# Editing a minibinder against a bacterial nucleotidyltransferase domain

The target, a bacterial polymerase beta nucleotidyltransferase domain-containing protein: MEGKIQNYFKGKKEIASVYLFGSFVSGKFTKASDVDLAVLFEHACMESAESLKEKYMSELGRILRKDIDIIVMNTAGEMLLNQIYKKGKPILNQNRKFEKIFRIKSFMVYSDFEIYLKQIQNHFIRKIMET

The starting minibinder: DIRELKEELENLKNAREEEEDDDDDDEDDELEVELLNYLISMFKRLKDSDSDDPDFIREAKDKLEQLLELLEEDDDFSKKIARALKRFIRLLAR

Predicted structure:
């Protein structure tokens, strides 16, 4: 399955990288399971991303004989991106420099927010425990 | 010293901004400025009054260590930024 996904996207100039995630990554994948993909588009191709996403879902779904779900990483939230990078399996990377820059920027946004949120949560927990 | 780290980060940022030209490879320089702004912002959060929360210090250290790991996967990033980041992590470990 991974090889077919890689071959489908390989050489598409609009695609910087592809990750596989969801039930496949957890080891609970079954024949009936949906295939969850995260796709990072090249910056110049973002106006076409939604139509290309629909095209990929249709074409790759026929190849794999499965329902395909595609997340556009370029507009995904930082929490979902963190899960993709932590738990996802890289299938294809056709632009190492852009992928690295995007990952680092995503991490900075995620970490900045996560630290702030944890600080607030711990403050409330301490206040409750001071009874 | 915490003051020395802040000055080092700001000096690195100013130096990078002065070296930026109309070069084609602006993305690397832009990322390095963003990294420095992130570190300066983190430093300011550490210095905020009443921020002696050990959970904040532990989380900040953990995130900075993950960031350092990402930067060191590739030799293309500035060694000065990686060194400043290592120094920041050591200050949090005390």
């Amino acid at each position: 399955m991974e090889g077919k996904i890689q071959n489908y996207f390989k050489g598409k100039k609009e695609i910087a990288s592809v990750y596989l995630f969801g039930s496949f990554v957890s080891g609970k994948f079954t024949k009936a399971s949906d295939v969850d993909l995260a796709v990072l588009f090249e910056h110049a191709c973002m106006e076409s991303a939604e139509s290309l996403k629909e095209k990929y879902m249709s074409e790759l779904g026929r190849i794999l004989r499965k329902d395909i779900d595609i997340i556009v990483m370029n507009t995904a939230g930082e929490m979902l991106l963190n899960q993709i990078y932590k738990k996802g399996k890289p299938i294809l990377n056709q632009n190492r420099k852009f992928e690295k820059i995007f990952r680092i920027k995503s991490f900075m946004v995620y970490s900045d927010f996560e630290i702030y949120l944890k600080q607030i949560q711990n403050h409330f927990i301490r206040k409750i425990m001071e009874t | 010293d915490i003051r020395e780290l802040k000055e080092e980060l700001e000096n690195l940022k100013n130096a990078r901004e002065e070296e930026e030209d109309d070069d084609d490879d602006d993305e690397d320089d832009e990322l390095e400025v963003e990294l420095l702004n992130y570190l300066i912002s983190m430093f300011k959060r550490l210095k905020d009054s009443d921020s002696d929360d050990p959970d904040f210090i532990r989380e900040a250290k953990d995130k900075l260590e993950q960031l350092l790991e990402l930067l060191e996967e590739d030799d293309d990033f500035s060694k000065k930024i990686a060194r400043a980041l290592k120094r920041f992590i050591r200050l949090l470990a005390r």

The site was a helical stretch of the target running from Arg96 to Asn122. Its hydrophobic residues, Ile101, Ile104, Phe107, Met108 and Ile115, lay among lysines, arginines, the acids Asp112 and Glu114, and a few neutral polar groups. The binder met it with helices 2 and 3 and neighbouring loops. Below, residues numbered 96 or higher are the target's, and the rest are the binder's unless stated otherwise. All structures and effects on binding were a model's predictions, presumably reasonable guesses, and none was measured.

Design 1. D25E/Y38V changed a loop aspartate that paired with Lys97 and a helix 2 tyrosine that lay on Met108 and hydrogen-bonded to Ser111. Under these edits, predicted affinity fell sharply. The binder shifted, Glu25 found no lasting partner, and Val38 rested against Lys105. Valine has neither tyrosine's reach nor its hydroxyl, which probably mattered, although the two edits were not separated.

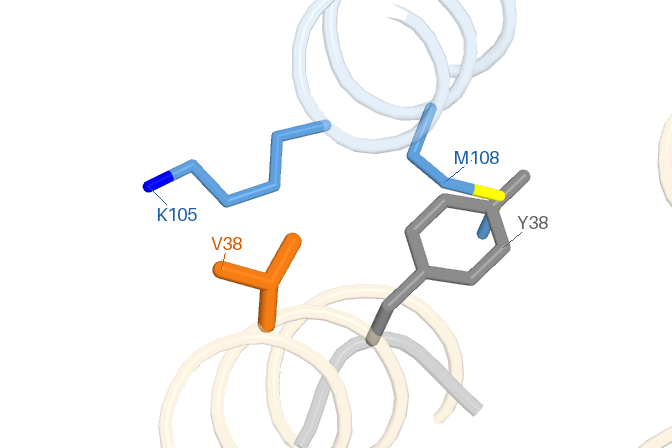
Y38V near Lys105 and Met108, with the old binder laid onto the new pose, the old side chain gray, the new one orange and target residues blue. Dashes in these pictures mark polar contacts in a single prediction; the text follows the consensus of the predictions, so the two can differ.

Design 2. L35M/R45H altered two helix 2 residues: Leu35, which touched Ile104 and Met108, and Arg45, which formed a salt bridge with Asp112. The prediction placed the pair below the best design so far, still the starting binder. Met35 kept both contacts, while His45 lay against Ile115. Histidine is shorter than arginine and mostly uncharged, so the lost bridge was the likelier cost.

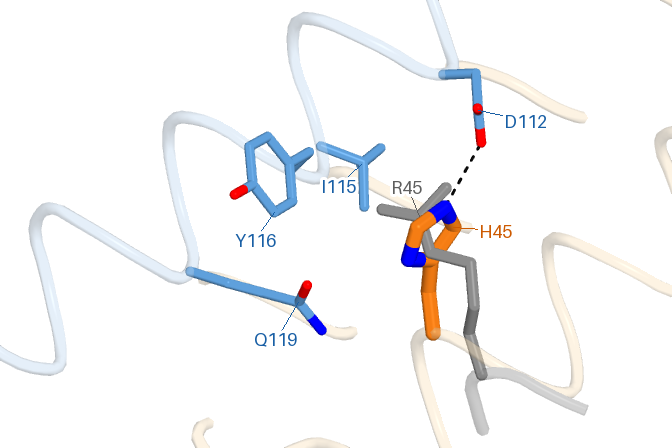
R45H beside Asp112, Ile115, Tyr116 and Gln119.

Design 3. E59K/E73D edited helix 3, where Glu59 lay against Ile115 and Lys118 and Glu73 had no regular partner. This design was predicted to bind far more loosely. The model could not place it with confidence, so there were no contacts to read. Repulsion between the new lysine and Lys118 was a plausible cause.

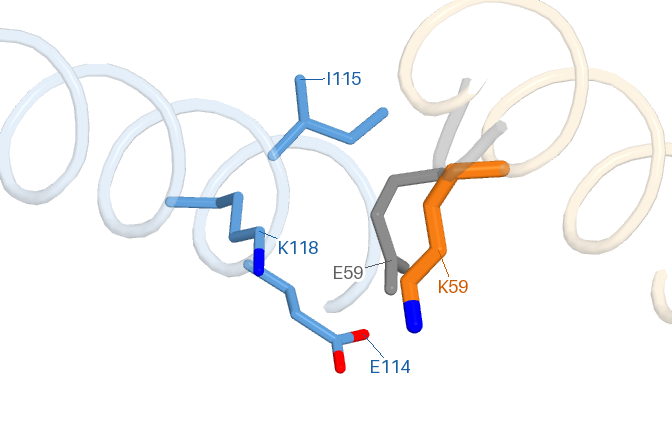
E59K beside Glu114, Ile115 and Lys118.

Design 4. L31E/A60S replaced a helix 2 leucine nestled against Ile101, Ile104 and Lys105, and a helix 3 alanine that grazed Ile115. The edits left a much weaker predicted binder. In a shifted pose, Glu31 touched Phe98 and Ile101, Leu35 left Met108, and Tyr38 lost its bond to Ser111. Ser60 still only grazed Ile115. A carboxylate is costly to bury among isoleucines, which may explain the displacement.

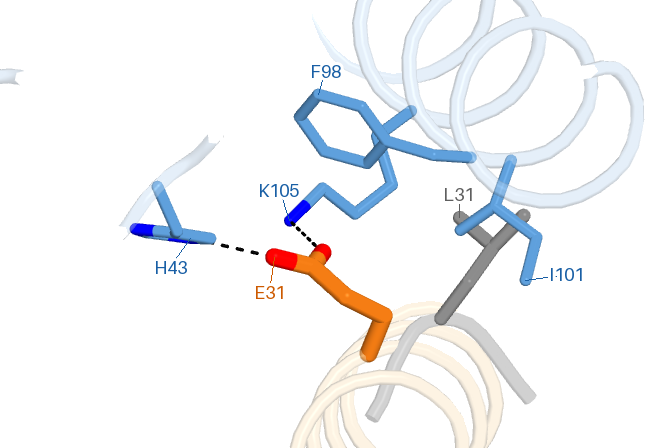
L31E near the target's His43, Phe98, Ile101 and Lys105, with the old binder laid onto the new pose.

Design 5. D55E/E59L changed Asp55, which hydrogen-bonded to Asn122 from helix 3, and Glu59, the neighbour of Ile115 and Lys118. Under this pair, computed affinity held about steady, and neither edit was retained. Glu55 formed a salt bridge with Lys118, Leu59 covered the same residues as before, and Asp53 took over the bond to Asn122. Position 59 apparently did not require an acid.

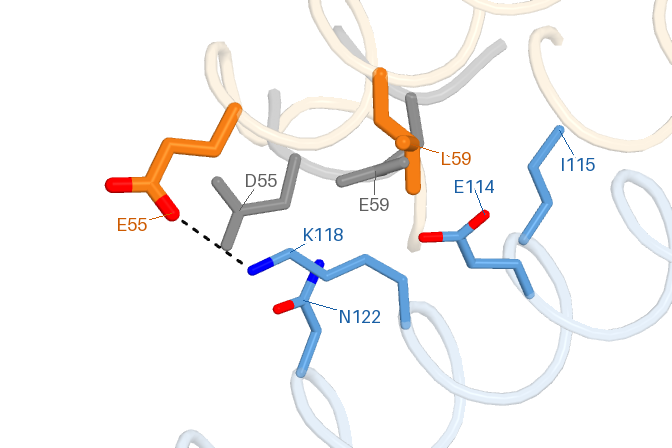
D55E/E59L beside Glu114, Ile115, Lys118 and Asn122.

Design 6. L31V/F56L/L71E touched three hydrophobic residues. Leu31 sat on Ile101, Ile104 and Lys105, Phe56 on Ile115 and Gln119, and Leu71 just brushed Ile104. The model ranked the result far below the best design so far. No reliable complex emerged. Shrinking two packing side chains while adding a charge near Ile104 probably cost too much hydrophobic contact, but no single edit could be blamed.

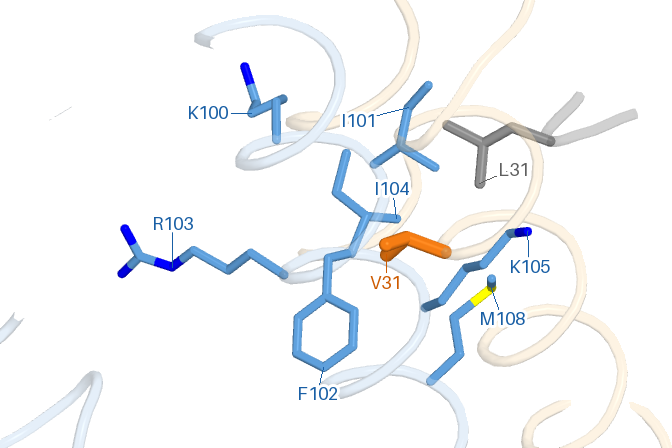
L31V near Ile101, Ile104, Lys105 and Met108, with the variant laid onto the earlier design's pose.

Design 7. R45M/D53Y/E73G replaced the arginine paired with Asp112, a loop aspartate at the edge of Gln119, and the unpartnered Glu73. Binding was predicted to be much looser, and the binder's placement was uncertain. Methionine could not supply the salt bridge, and glycine may have loosened the end of helix 3, though neither explanation was tested alone.

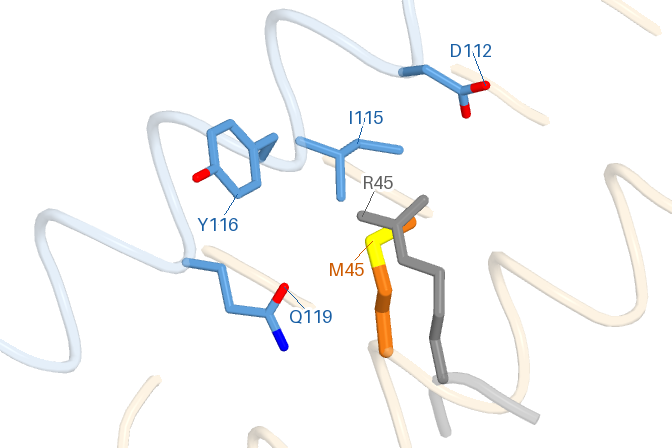
R45M beside Asp112, Ile115, Tyr116 and Gln119.

Design 8. S41R/E59L changed a helix 2 serine with no stable target contact and, again, the glutamate against Ile115 and Lys118. These edits yielded a stronger predicted binder, and both were carried forward in the new best design so far. Arg41 joined Arg45 in pairing with Asp112, Leu59 lay across Glu114, Ile115 and Lys118, and Lys63 bridged to Glu114. Since E59L had been part of a neutral pair in design 5, Arg41 was the likelier source of the gain, although it was never tried alone.

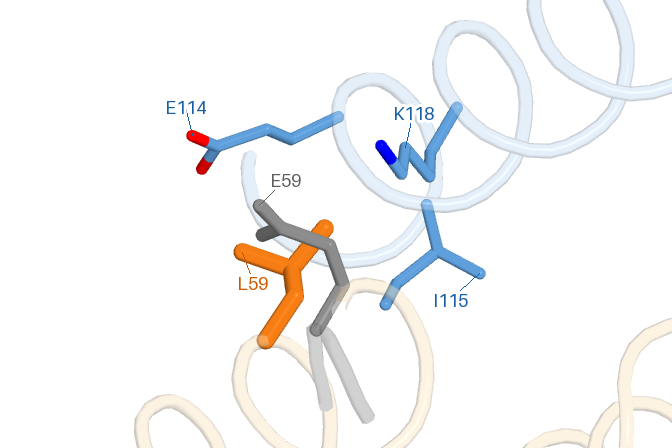
E59L beside Glu114, Ile115 and Lys118.

Design 9. D50Y/L70F replaced a loop aspartate paired with Arg126 and a helix 3 leucine set against Arg103, Ile104 and Phe107. With these edits, expected affinity dropped steeply. Tyr50 lay on Gln119, without the salt bridge. Phe70 reached the target's Tyr85 but left Ile104, and Tyr38 lost its bond to Ser111. Either the missing charge or a poorly fitting ring could have outweighed the new contacts.

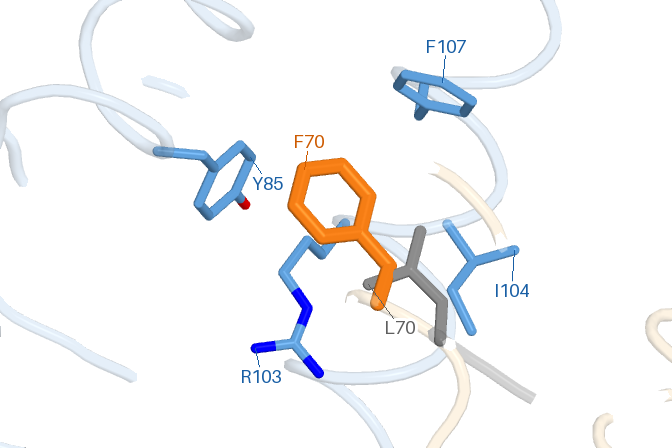
L70F beside the target's Tyr85, Arg103, Ile104 and Phe107.

Design 10. Y38L/R41N/R45K reworked the helix 2 residues around Asp112. Both arginines paired with it, and Tyr38 spanned it along with Met108 and Ser111. The computed ranking put this design far beneath the best design so far. Lys45 kept a bridge, but Asn41 held no contact, Leu38 settled on Lys105 and Met108, and Leu31 came away from Ile104 and Lys105. As in design 1, removing the tyrosine accompanied a rearranged interface, suggesting that it helped set the helix's position.

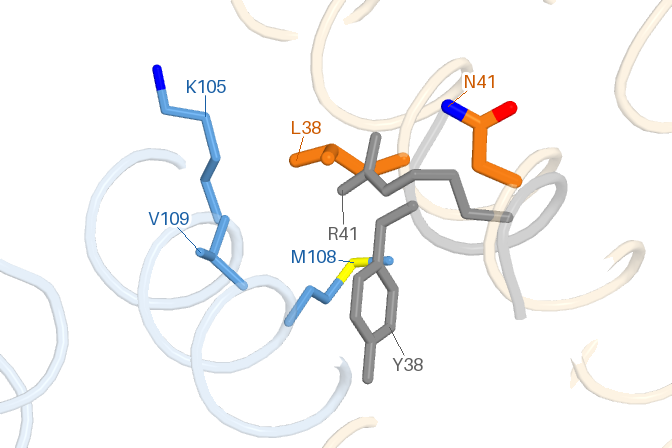
Y38L/R41N near Lys105, Met108 and Val109, with the old binder laid onto the new pose.

Design 11. L70M/L71H changed Leu70, against Arg103, Ile104 and Phe107, and Leu71, whose backbone hydrogen-bonded to Lys100. This design was predicted to bind about as tightly as the best design so far, which stayed in place. Met70 held Ile104 and Phe107, while His71 had no lasting contact. Flexible methionine presumably fitted the space left by leucine more readily than phenylalanine had.

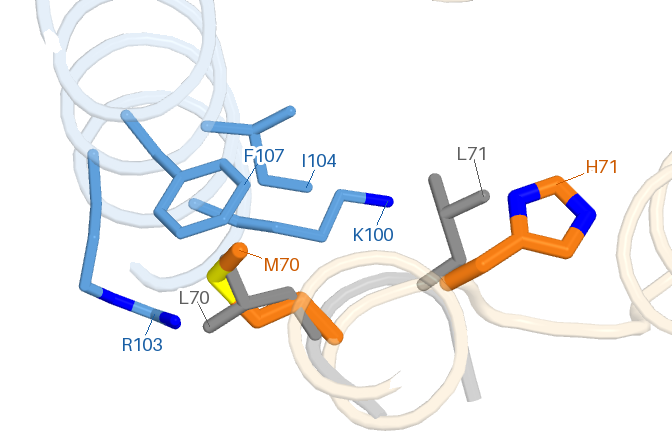
L70M/L71H beside Lys100, Arg103, Ile104 and Phe107.

Design 12. E34D/R45Y shortened the helix 2 acid paired with Lys105 and replaced the arginine touching Asp112 and Gln119. The edits gave an about equally good predicted binder and were set aside. Asp34 preserved its salt bridge, and Tyr45 lay on Ile115. Unlike in designs 2 and 7, Arg41 was present to pair with Asp112, which probably made the charge at 45 dispensable.

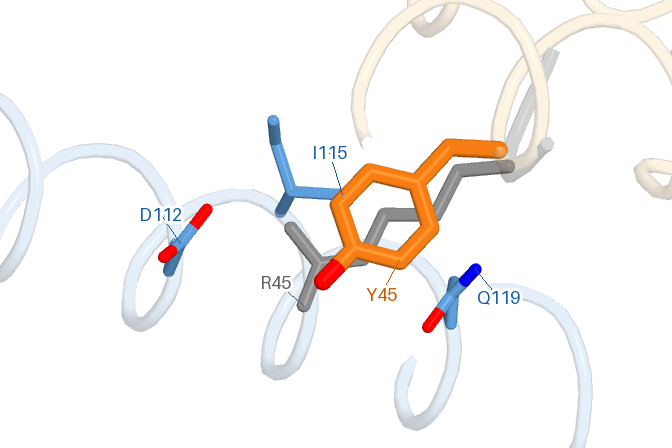
R45Y beside Asp112, Ile115 and Gln119.

Design 13. Q66L/D76H changed a helix 3 glutamine resting on Phe107 and a loop aspartate with no steady partner. Under this pair, modelled affinity went down. Leu66 still touched Phe107, and His76 remained unpartnered, so the contacts did not explain the loss.

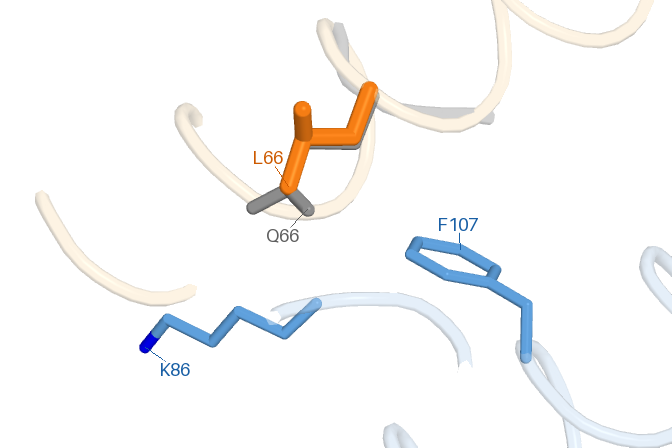
Q66L beside the target's Lys86 and Phe107.

Design 14. D28S/L67S put serine in place of a helix 2 aspartate paired with Lys97 and a helix 3 leucine against Phe107. The prediction placed this design far below the best design so far, with no trustworthy arrangement on the target. Serine is too small and polar to cover an aromatic ring as leucine does, though the loss of the acid may also have contributed.

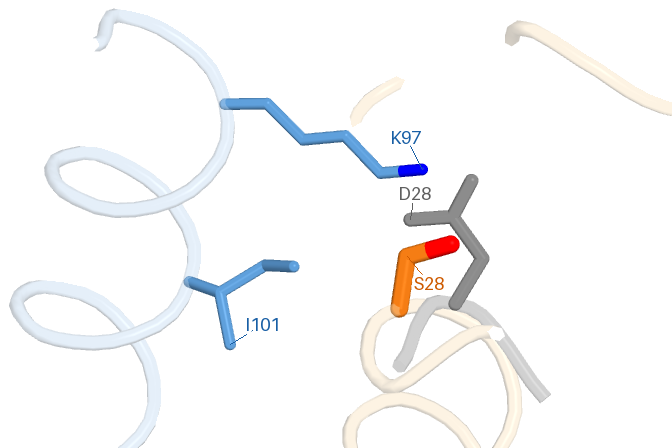
D28S near Lys97 and Ile101, with the variant laid onto the earlier design's pose.

Design 15. L35M/R45N/K63N changed Leu35, then touching Met108, and Arg45, on Asp112 and Gln119, along with Lys63, which lay over Phe107 and Ser111 and paired with Glu114. This binder was predicted to hold the target more tightly and became the best design so far, with all three edits kept. Met35 reached both Ile104 and Met108. Asn45 lay on Ile115 and hydrogen-bonded to Gln119, while Asn63 bonded to Ser111 and Glu114. Compact neutral amides may have suited these partly hydrophobic surroundings better than long charged chains, but the credit could not be divided.

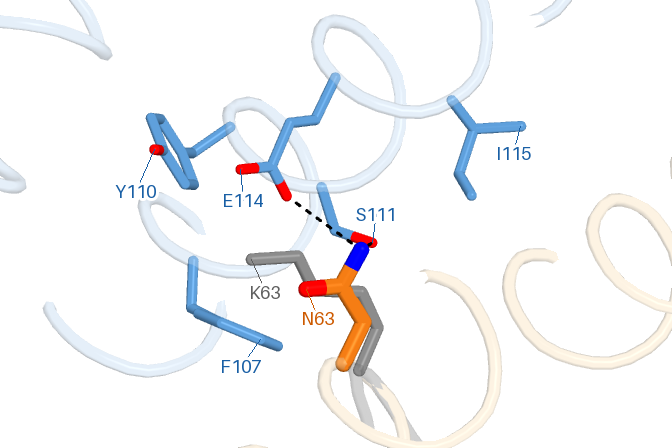
K63N beside Phe107, Tyr110, Ser111, Glu114 and Ile115.

Design 16. E27Q/S49Y/D55Q altered three peripheral residues that only skimmed Ile101, Gln119 and Lys118, respectively. The edits left predicted strength about the same and were not adopted. Tyr49 lay on Gln119 and Asn122, Gln55 hydrogen-bonded to Lys118, and Gln27 stayed marginal. Such rim contacts probably gained little over contact with water.

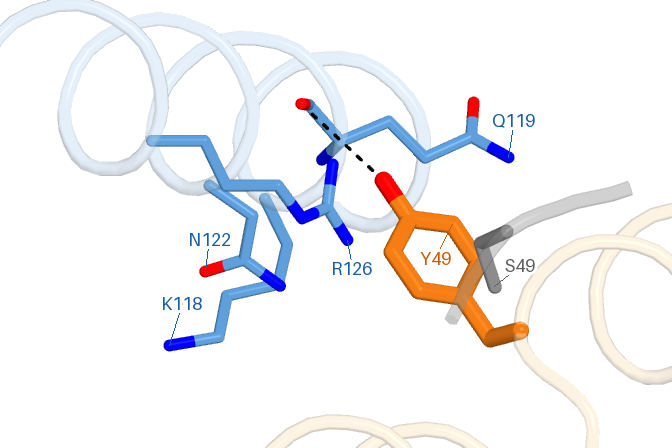
S49Y beside Lys118, Gln119, Asn122 and Arg126.

Design 17. D26L/D28N/N63L changed the unpartnered loop residue Asp26, Asp28, by then only grazing Lys97 and Ile101, and Asn63, bonded to Ser111 and Glu114. With these edits, computed affinity remained roughly level, and the best design so far stood. Leu26 and Asn28 added no firm contact, though Asp25 paired with Lys97. Leu63 lay against Phe107, Ser111 and Ile115, suggesting that hydrophobic packing could substitute for asparagine's hydrogen bonds.

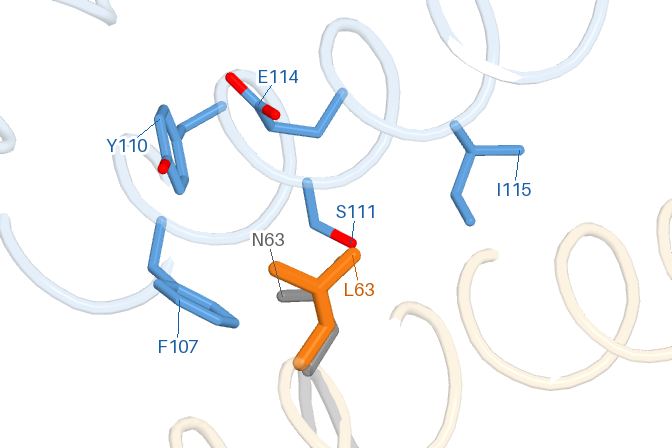
N63L beside Phe107, Tyr110, Ser111, Glu114 and Ile115.

Design 18. E27S/D55E/D62N changed Glu27 and Asp55, at the fringes of Ile101 and Lys118, and Asp62, which had no regular partner on helix 3. The model ranked the result about level with the best design so far, and it was not kept. Ser27 remained marginal and Asn62 unpartnered. Glu55 bridged to Lys118, as in design 5, again without predicted benefit, perhaps because the pair was exposed to water.

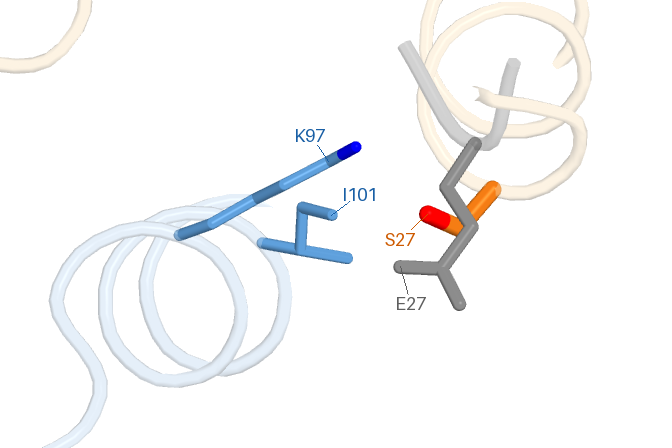
E27S beside Lys97 and Ile101.

The best design overall was design 15, which carried L35M/S41R/R45N/E59L/K63N. It was predicted to bind more strongly than the starting binder, with a confidently modelled interface.

Its sequence: DIRELKEELENLKNAREEEEDDDDDDEDDELEVEMLNYLIRMFKNLKDSDSDDPDFIRLAKDNLEQLLELLEEDDDFSKKIARALKRFIRLLAR

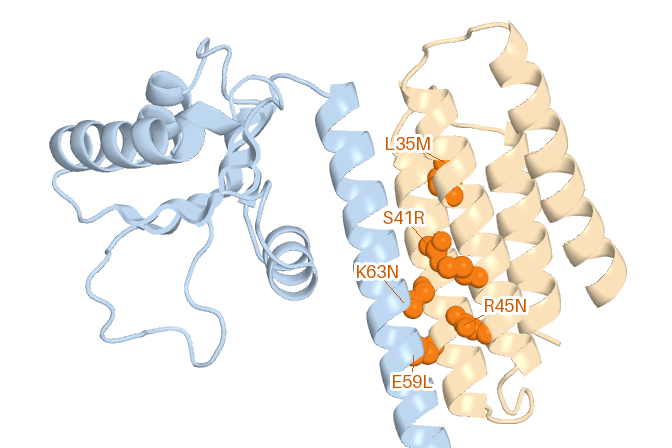
The whole final complex, with the target pale blue, the binder pale orange and the side chains that differ from the start as orange spheres.

For this target, the predictions favored hydrophobic cover along the length of the site. On helix 2, that meant Leu31 and Met35 over Ile101, Ile104 and Met108, and Met42 on Ile115. On helix 3, it meant Phe56 and Leu59 around Ile115, and Leu67 with leucine or methionine at 70 against Phe107. Tyr38 appeared to anchor the middle, combining a ring on Met108 with a hydroxyl for Ser111.

Around this core, the favored designs had an acid at 34 for Lys105 and an arginine for Asp112. With Arg41 in that role, position 45 accepted asparagine or tyrosine, and position 63 took asparagine or leucine. Added rim contacts from 49 and 55 brought no clear gain.

The predictions argued against smaller or polar replacements at 31, 38, 56 and 67, a positive charge at 59, and leaving Asp112 unpaired. D50Y/L70F and Q66L/D76H were also disfavored. Because every design combined edits, each preference remained an inference.